Engineer: The target is the bacterial transcription termination/antitermination protein NusG: MWYVIQVYTGKELEIAQQCRDRVADEGEDVFVPLAERWTKIRGERTLITSRLFPGYVFIETDKIEDFHKRLNRIYAMTKVLRTGDEMTPIQKEEEEYLRKLGGDEHVVRYSEGYIEGDKLVVTSGPLKDFEGNVKKVLRHKRLLVVEVPLLGRTVEVTVGMGVVERR

The starting binder is a nanobody: QVQLVESGGGLVQAGGSLRLSCAASGFTSSIYAMNWFRRAPGKEREFVAAIDLDDDDTFYTDSVQGRFTISRDHAKNTVSLQMNSLRPEDTAVYYCAADGLTGFRYHEYWGQGTRVTVSA

The two are predicted to dock like this:
């Protein structure tokens, strides 16, 4: 089951690595979902990875109470998200959705597509068959804004897309 | 439908400035970005600048970076392009455009254009 730790934005990768080194037992996983996205570096358009959910670190475990106790080994703000007094996993449907987007590496890779008529058509990549979740097409930035389910609500995330030309 | 009306074009000497405006009306709730494009004589229409209507993030083509500024008036549904240090090669018809999504349908809306002429 997947649980979420809230951390200070910008500390996700550092805290995830500390958790893998000092907290996770065999068979547990700690990860930060990432997305490939376009940015400009020194005037050149460059594909980089960035955090899909800023401020969140994910834990795959069957023993969340034991994992939570071991978080005392981390000298940083870590808050396992709860419903009331209970540390709750993300919904099964949410986990399945995120597994399809990020694969085994938990990285939403770059997608390819075009616009035909009034429809975005994704021809390859993780957004294939998820066109209905697209909220914005940022064609000049080679980015999409996509809604994803998380923690019983929808959140907007930014993902990389190839040149979106009209056919 | 969304309707876009550009204004502010004209004749200016090289090194001068112009401010273009674009007013949006109609069913504007689905629009998430507004853009400026331009078409020089004998050339294809090219992207100039964009602004995201949710967070005001901006993006420019390289040839205008540092000279042109896109901005918007939150109260009036208008977008402006401040064009400084104009060059003869900036001569074109300038078009306002908007991007929208309604029920999984992607829409592009275009104005009729405003002419900018930069004399040497």
């Amino acid at each position: 089951m997947w649980y979420v730790i809230q951390v200070y934005t910008g500390k996700e990768l550092e805290i995830a690595q500390q958790c893998r080194d000092r907290v996770a037992d065999e068979g547990e996983d700690v990860f930060v979902p990432l997305a490939e996205r376009w940015t400009k570096i020194r005037g050149e358009r460059t594909l980089i990875t960035s955090r899909l959910f800023p401020g969140y670190v994910f834990i795959e475990t069957d023993k969340i109470e034991d994992f939570h106790k071991r978080l005392n080994r981390i000298y940083a703000m870590t808050k396992v998200l709860r419903t009331g007094d209970e540390m709750t996993p993300i919904q099964k449907e949410e986990e399945e959705y995120l597994r399809k987007l990020g694969g085994d590496e938990h990285v939403v890779r770059y997608s390819e597509g075009y616009i035909e008529g009034d429809k975005l058509v994704v021809t390859s990549g993780p957004l294939k068959d998820f066109e209905g979740n697209v909220k914005k097409v940022l064609r000049h930035k080679r980015l999409l804004v996509v809604e994803v389910p998380l923690l019983g609500r929808t959140v907007e995330v930014t993902v990389g897309m190839g040149v979106v030309e009209r056919r | 439908q969304v309707q876009l009306v550009e204004s502010g074009g004209g004749l200016v000497q090289a090194g001068g400035s112009l401010r273009l405006s674009c007013a949006a009306s109609g069913f504007t709730s689905s629009i998430y970005a507004m853009n400026w494009f331009r078409r020089a004589p004998g050339k294809e229409r090219e992207f100039v600048a964009a602004i995201d209507l949710d967070d005001d993030d901006t993006f420019y083509t390289d040839s205008v970076q540092g000279r042109f500024t896109i901005s918007r008036d939150h109260a009036k549904n208008t977008v402006s392009l401040q064009m400084n240090s104009l060059r003869p090669e900036d001569t074109a018809v300038y078009y306002c455009a908007a991007d929208g999504l309604t029920g999984f349908r992607y829409h592009e809306y275009w104005g009729q254009g405003t002419r900018v002429t930069v004399s040497a």

How does it sit?

Analyst: All structures and outcomes here are computed predictions, untested by experiment. Numbering is sequential along each chain, not by an antibody scheme.

The nanobody covers target strands and a neighbouring helix rich in basic residues. Its Asp52 and Asp54 form salt bridges with target Lys136, Asp57 with Lys141, Asp62 with Lys40, and Glu108 with Arg139 and Arg166. Binder Tyr32, Leu101 and Tyr106 lie along the strands, while framework Phe47 and Phe59 rest on target His140.

Engineer: Would you keep the Y32A, Y106N variant or drop it?

Analyst: Drop it; predicted binding suffers badly. Tyr32 in CDR1 lies across target Lys136, Val137 and Leu138 and hydrogen-bonds to the Val137 backbone. Tyr106 in CDR3 covers target Ile115 and Val137. Without these rings the binder cannot be placed reliably, probably through lost packing, though either mutation could be responsible.

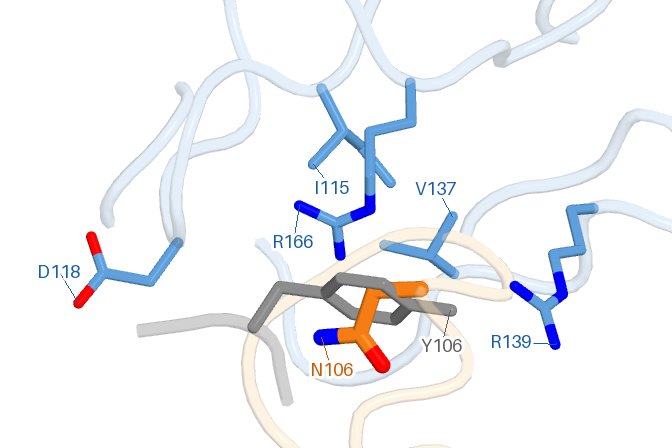
Y106N laid onto the earlier pose near target Ile115 and Val137, with the old side chain gray, the new one orange and target residues blue. Here and below, any dashes link polar atoms that lie close in one sampled model; the text counts only contacts that most of the models share.

Engineer: Is the D52Q, Y106F variant predicted to bind more strongly?

Analyst: No, it appears to bind more weakly, and its placement is uncertain. Gln52 in CDR2 lacks the charge that pairs with target Lys136, while Phe106 keeps its ring and loses only a hydroxyl. I suspect the lost charge, but the mutations aren't separated.

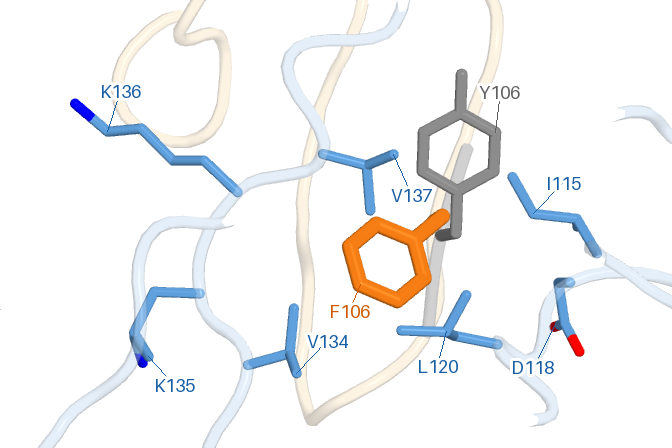
Y106F beside target Ile115, Asp118 and Val137.

Engineer: Is the D52Q, L101D variant a poorer binder than the best design so far?

Analyst: Yes, it is predicted to be far poorer, with no dependable pose. Besides neutralising position 52, it puts a carboxylate where CDR3's Leu101 rests against target Val134 and Lys135. Shielding that charge from water may be costly. The starting design stays.

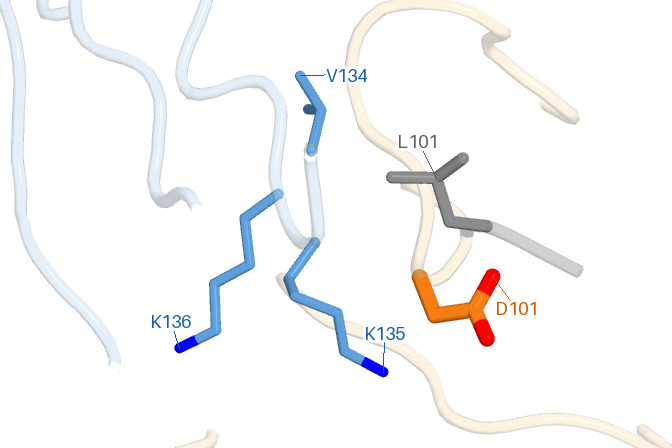
L101D laid onto the earlier pose near target Val134, Lys135 and Lys136.

Engineer: What happens to affinity when F104G is introduced?

Analyst: Predicted affinity rises, making this the best design so far. Phe104 in CDR3 leans on target Gly132, whereas glycine only grazes target Asp118. Binder Arg105 also comes near the like-charged target Lys119. These contacts don't explain the gain.

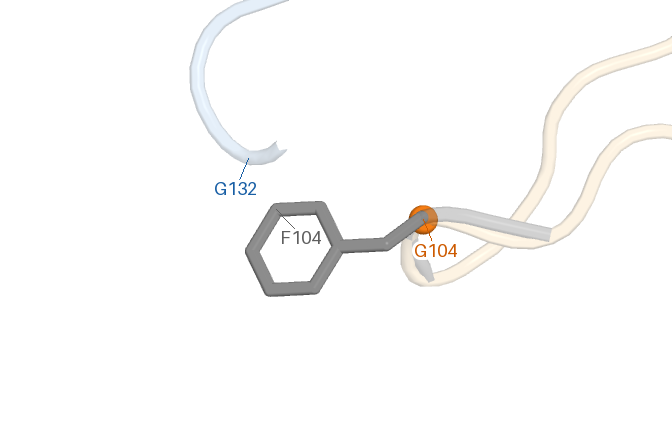
F104G next to target Gly132.

Engineer: Would you keep G104R or drop it?

Analyst: Either way; modelled binding hardly shifts, so Gly104 stays. Arginine restores the contact with target Gly132, and binder Arg105 no longer sits close to target Lys119. Since a long side chain does about as well as glycine, small size alone seems not to be the advantage over phenylalanine.

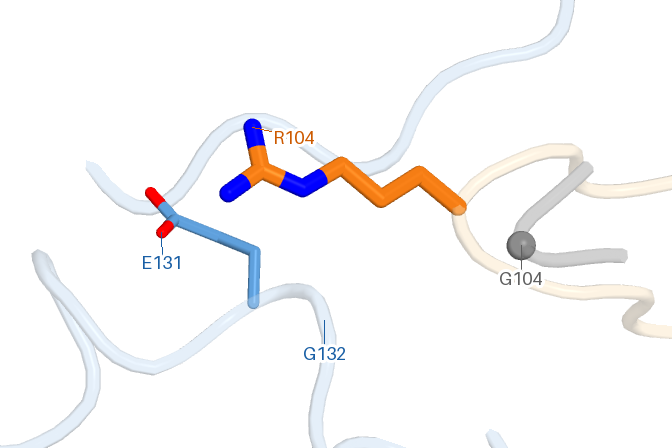
G104R near target Glu131 and Gly132.

Engineer: Is the L101V, E108W variant predicted to bind more strongly?

Analyst: No, more weakly. Val101 sits against target Val134 and Lys135, which leucine only brushes in this design. Trp108 in CDR3 lies on target Arg139 but cannot replace glutamate's salt bridges to Arg139 and Arg166. The pose shifts: binder Asp52 trades target Lys136 for Lys141, and binder Asp62 loses target Lys40. The missing charge is a plausible cause, though not isolated.

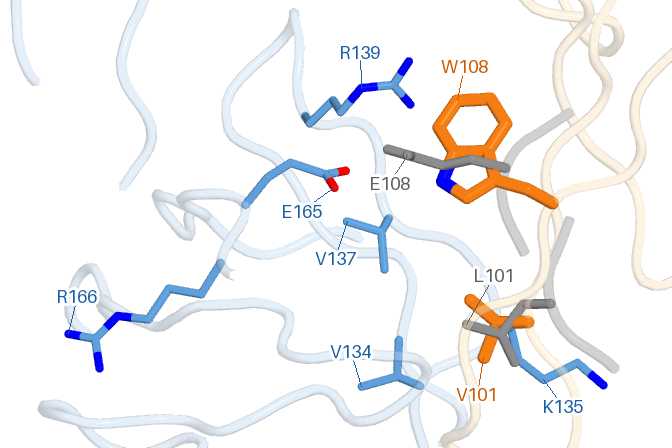
L101V and E108W with target Val134, Lys135, Arg139 and Arg166.

Engineer: Does E108Y alone make a poorer binder?

Analyst: Yes, a far poorer one in the prediction, with no trustworthy placement. Tyrosine is another neutral aromatic facing target Arg139 and Arg166, which suggests that those arginines need a carboxylate partner. Glu108 stays.

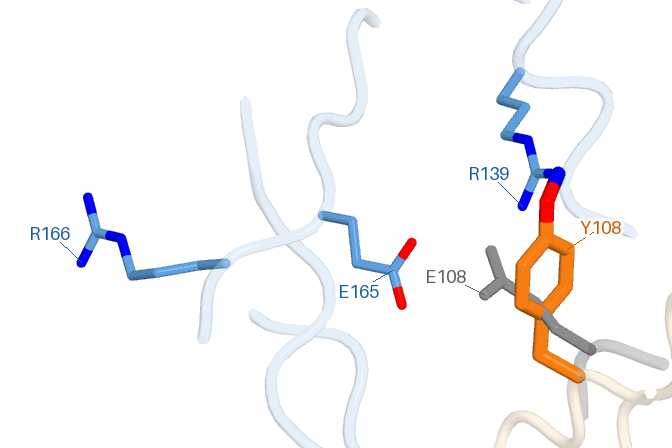
E108Y near target Arg139, Glu165 and Arg166.

Engineer: What does R105Y do to affinity?

Analyst: Computed affinity falls sharply. Arg105 in CDR3 both lies against target Asp118 and forms a salt bridge with it. Tyrosine cannot supply that charge, and the pose becomes uncertain. The pairing seems worth keeping even with target Lys119 nearby.

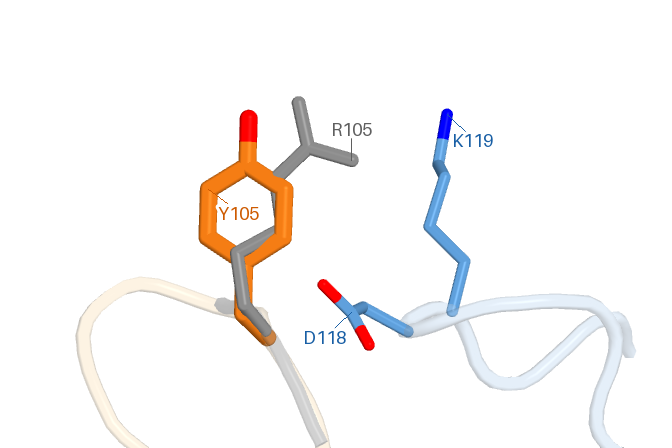
R105Y beside target Asp118 and Lys119.

Engineer: Would you keep the A33E, Y106F variant or drop it?

Analyst: Keep it; predicted binding improves, and both mutations carry forward. Ala33 in CDR1 has no steady contact, while glutamate just reaches target Leu138 and His140. Phe106 retains the packing on target Ile115 and Val137 and the backbone hydrogen bond with Asp118, and adds contact with Arg139. Binder Asn35 gains a hydrogen bond to target His140, and binder Asp99 a salt bridge to Arg139. The tyrosine hydroxyl looks dispensable, but neither mutation earns sole credit.

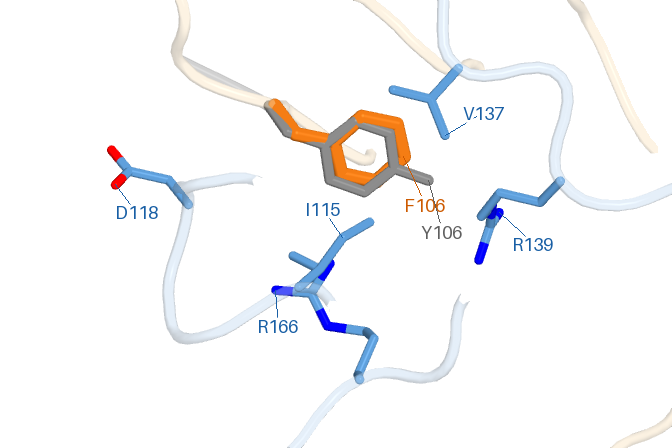
Y106F among target Ile115, Asp118, Val137 and Arg139.

Engineer: Is the H107V variant predicted to bind more strongly?

Analyst: No, it appears comparable. Neither side chain at this CDR3 position touches the target steadily. Binder Glu108 loses its bridge to target Arg166 without evident cost. The mutation isn't carried forward.

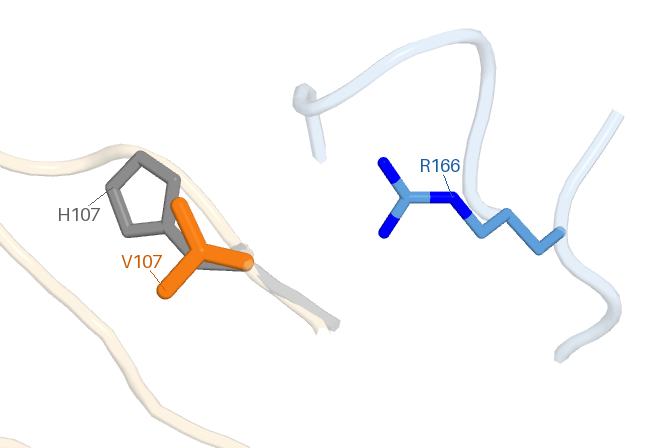
H107V near target Arg166.

Engineer: Is the Y32H variant a poorer binder than the best design so far?

Analyst: Yes, it is expected to be much poorer. Yet histidine keeps tyrosine's contacts with target Lys136, Val137 and Leu138, hydrogen bond included, so local contacts don't explain it. Binder Asp52 switches from target Lys136 to Lys141, hinting that the smaller, more polar ring seats the nanobody differently.

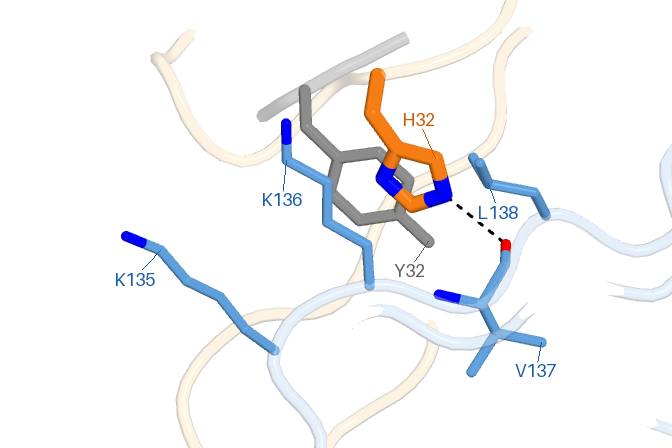
Y32H against target Lys136, Val137 and Leu138.

Engineer: What happens to affinity with E33A and R105F together?

Analyst: Predicted affinity falls steeply, and no reliable pose emerges. The variant removes Glu33, which lightly touches target Leu138 and His140, and the charge that pairs with target Asp118. The resemblance to R105Y points to the arginine, though E33A may contribute.

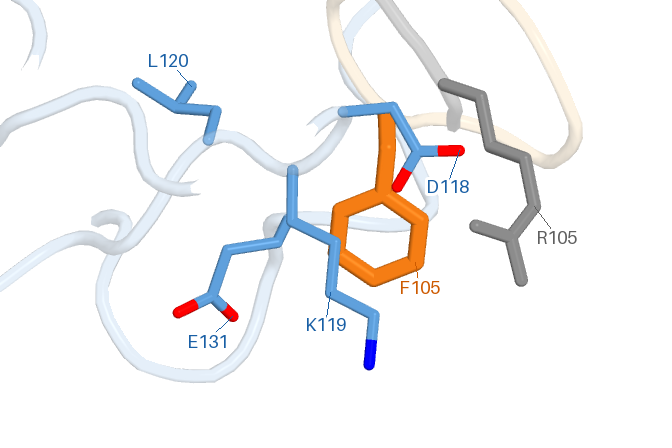
R105F near target Asp118, Lys119 and Leu120.

Engineer: Would you keep or drop L101N combined with H107V?

Analyst: Keep both; modelled binding improves. Leu101 offers only packing against target Val134, Lys135 and Lys136, whereas asparagine's amide hydrogen-bonds to the backbone of Val134 and Lys135. Val107 skims target Asp118 and Arg166. Binder Asp99 gains a bridge to Arg166, and binder Phe106 moves from target Ile115 and Arg139 onto Leu120 and Val134. Since H107V alone changes little, Asn101 probably drives the gain, although the two may cooperate.

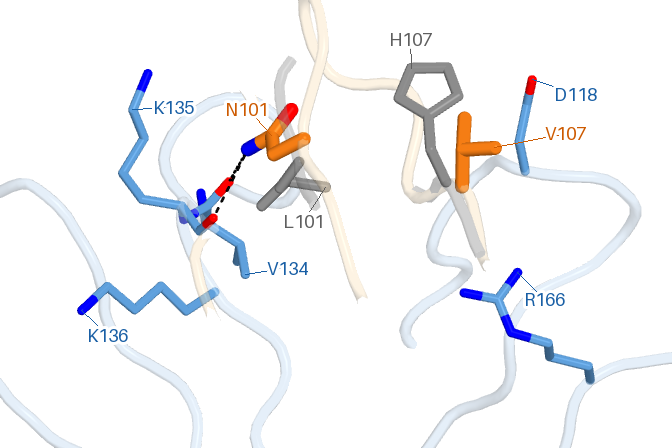
L101N and H107V with target Asp118, Val134, Lys135 and Arg166.

Engineer: Is the N101L, F106Y variant predicted to bind more strongly?

Analyst: No, it looks weaker, so neither reversal stays. Leucine still touches target Val134 and Lys135, but its side chain cannot hydrogen-bond to their backbone. Tyr106 leaves target Leu120 and Val134 for Ile115 and hydrogen-bonds to Arg139, while binder Asp99 loses its bridge to target Arg166. This fits a preference for an amide at 101, without separating the mutations.

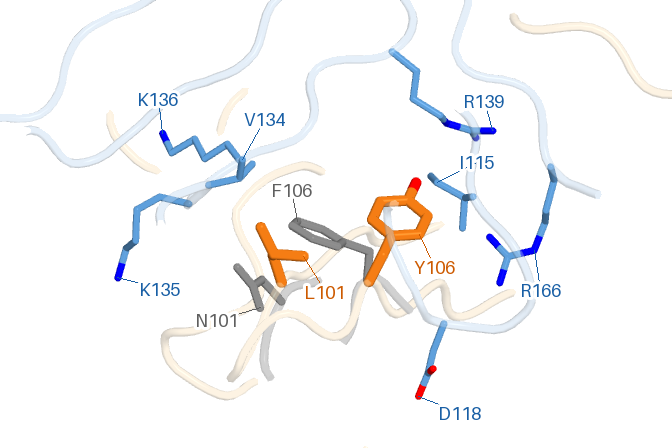
F106Y and N101L with target Ile115, Val134, Lys135 and Arg139.

Engineer: Does Y32A alone give a poorer binder?

Analyst: Yes, predicted binding is far weaker. Alanine still touches target Lys136 but loses Leu138 and the hydrogen bond to Val137. The salt bridges rearrange too: binder Asp52 moves from target Lys136 to Lys141, and binder Asp57 and Asp62 lose theirs. Taken with Y32H, this suggests that tyrosine helps position the wider interface.

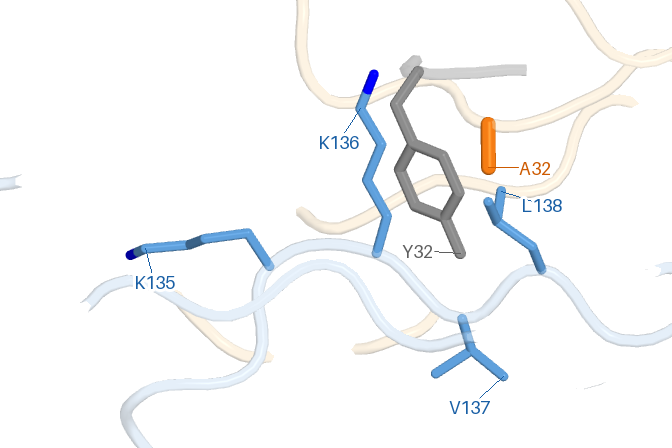
Y32A beside target Lys136, Val137 and Leu138.

Engineer: Which design is best overall?

Analyst: The one carrying A33E, L101N, F104G, Y106F and H107V: QVQLVESGGGLVQAGGSLRLSCAASGFTSSIYEMNWFRRAPGKEREFVAAIDLDDDDTFYTDSVQGRFTISRDHAKNTVSLQMNSLRPEDTAVYYCAADGNTGGRFVEYWGQGTRVTVSA

It is predicted to bind far better than the start, with moderate confidence in the interface.

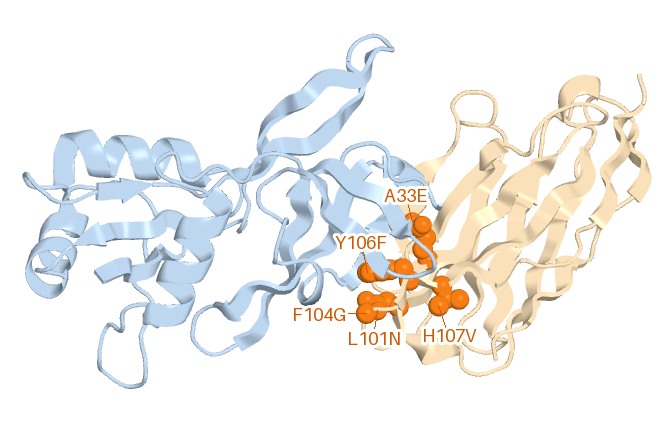
The final complex, with the target pale blue, the binder pale orange and side chains that differ from the start as orange spheres.

Engineer: What does this target want from a binder?

Analyst: The predictions favor matched charges around aromatic packing. Binder Tyr32 and Phe106 cover the target strand around Val137, and Asn101 offers an amide to the adjoining backbone. Binder Glu108 and Asp99 meet the target's arginines, Asp52, Asp54, Asp57 and Asp62 meet its lysines, and Arg105 pairs with its Asp118. Framework Phe37, Phe47 and Phe59 gather around target His140, though no variant tests them.

At binder position 104, glycine or arginine is favored over phenylalanine. The predictions argue against shrinking Tyr32, against replacing Arg105 or Glu108 with aromatics and, less certainly, against neutralising Asp52.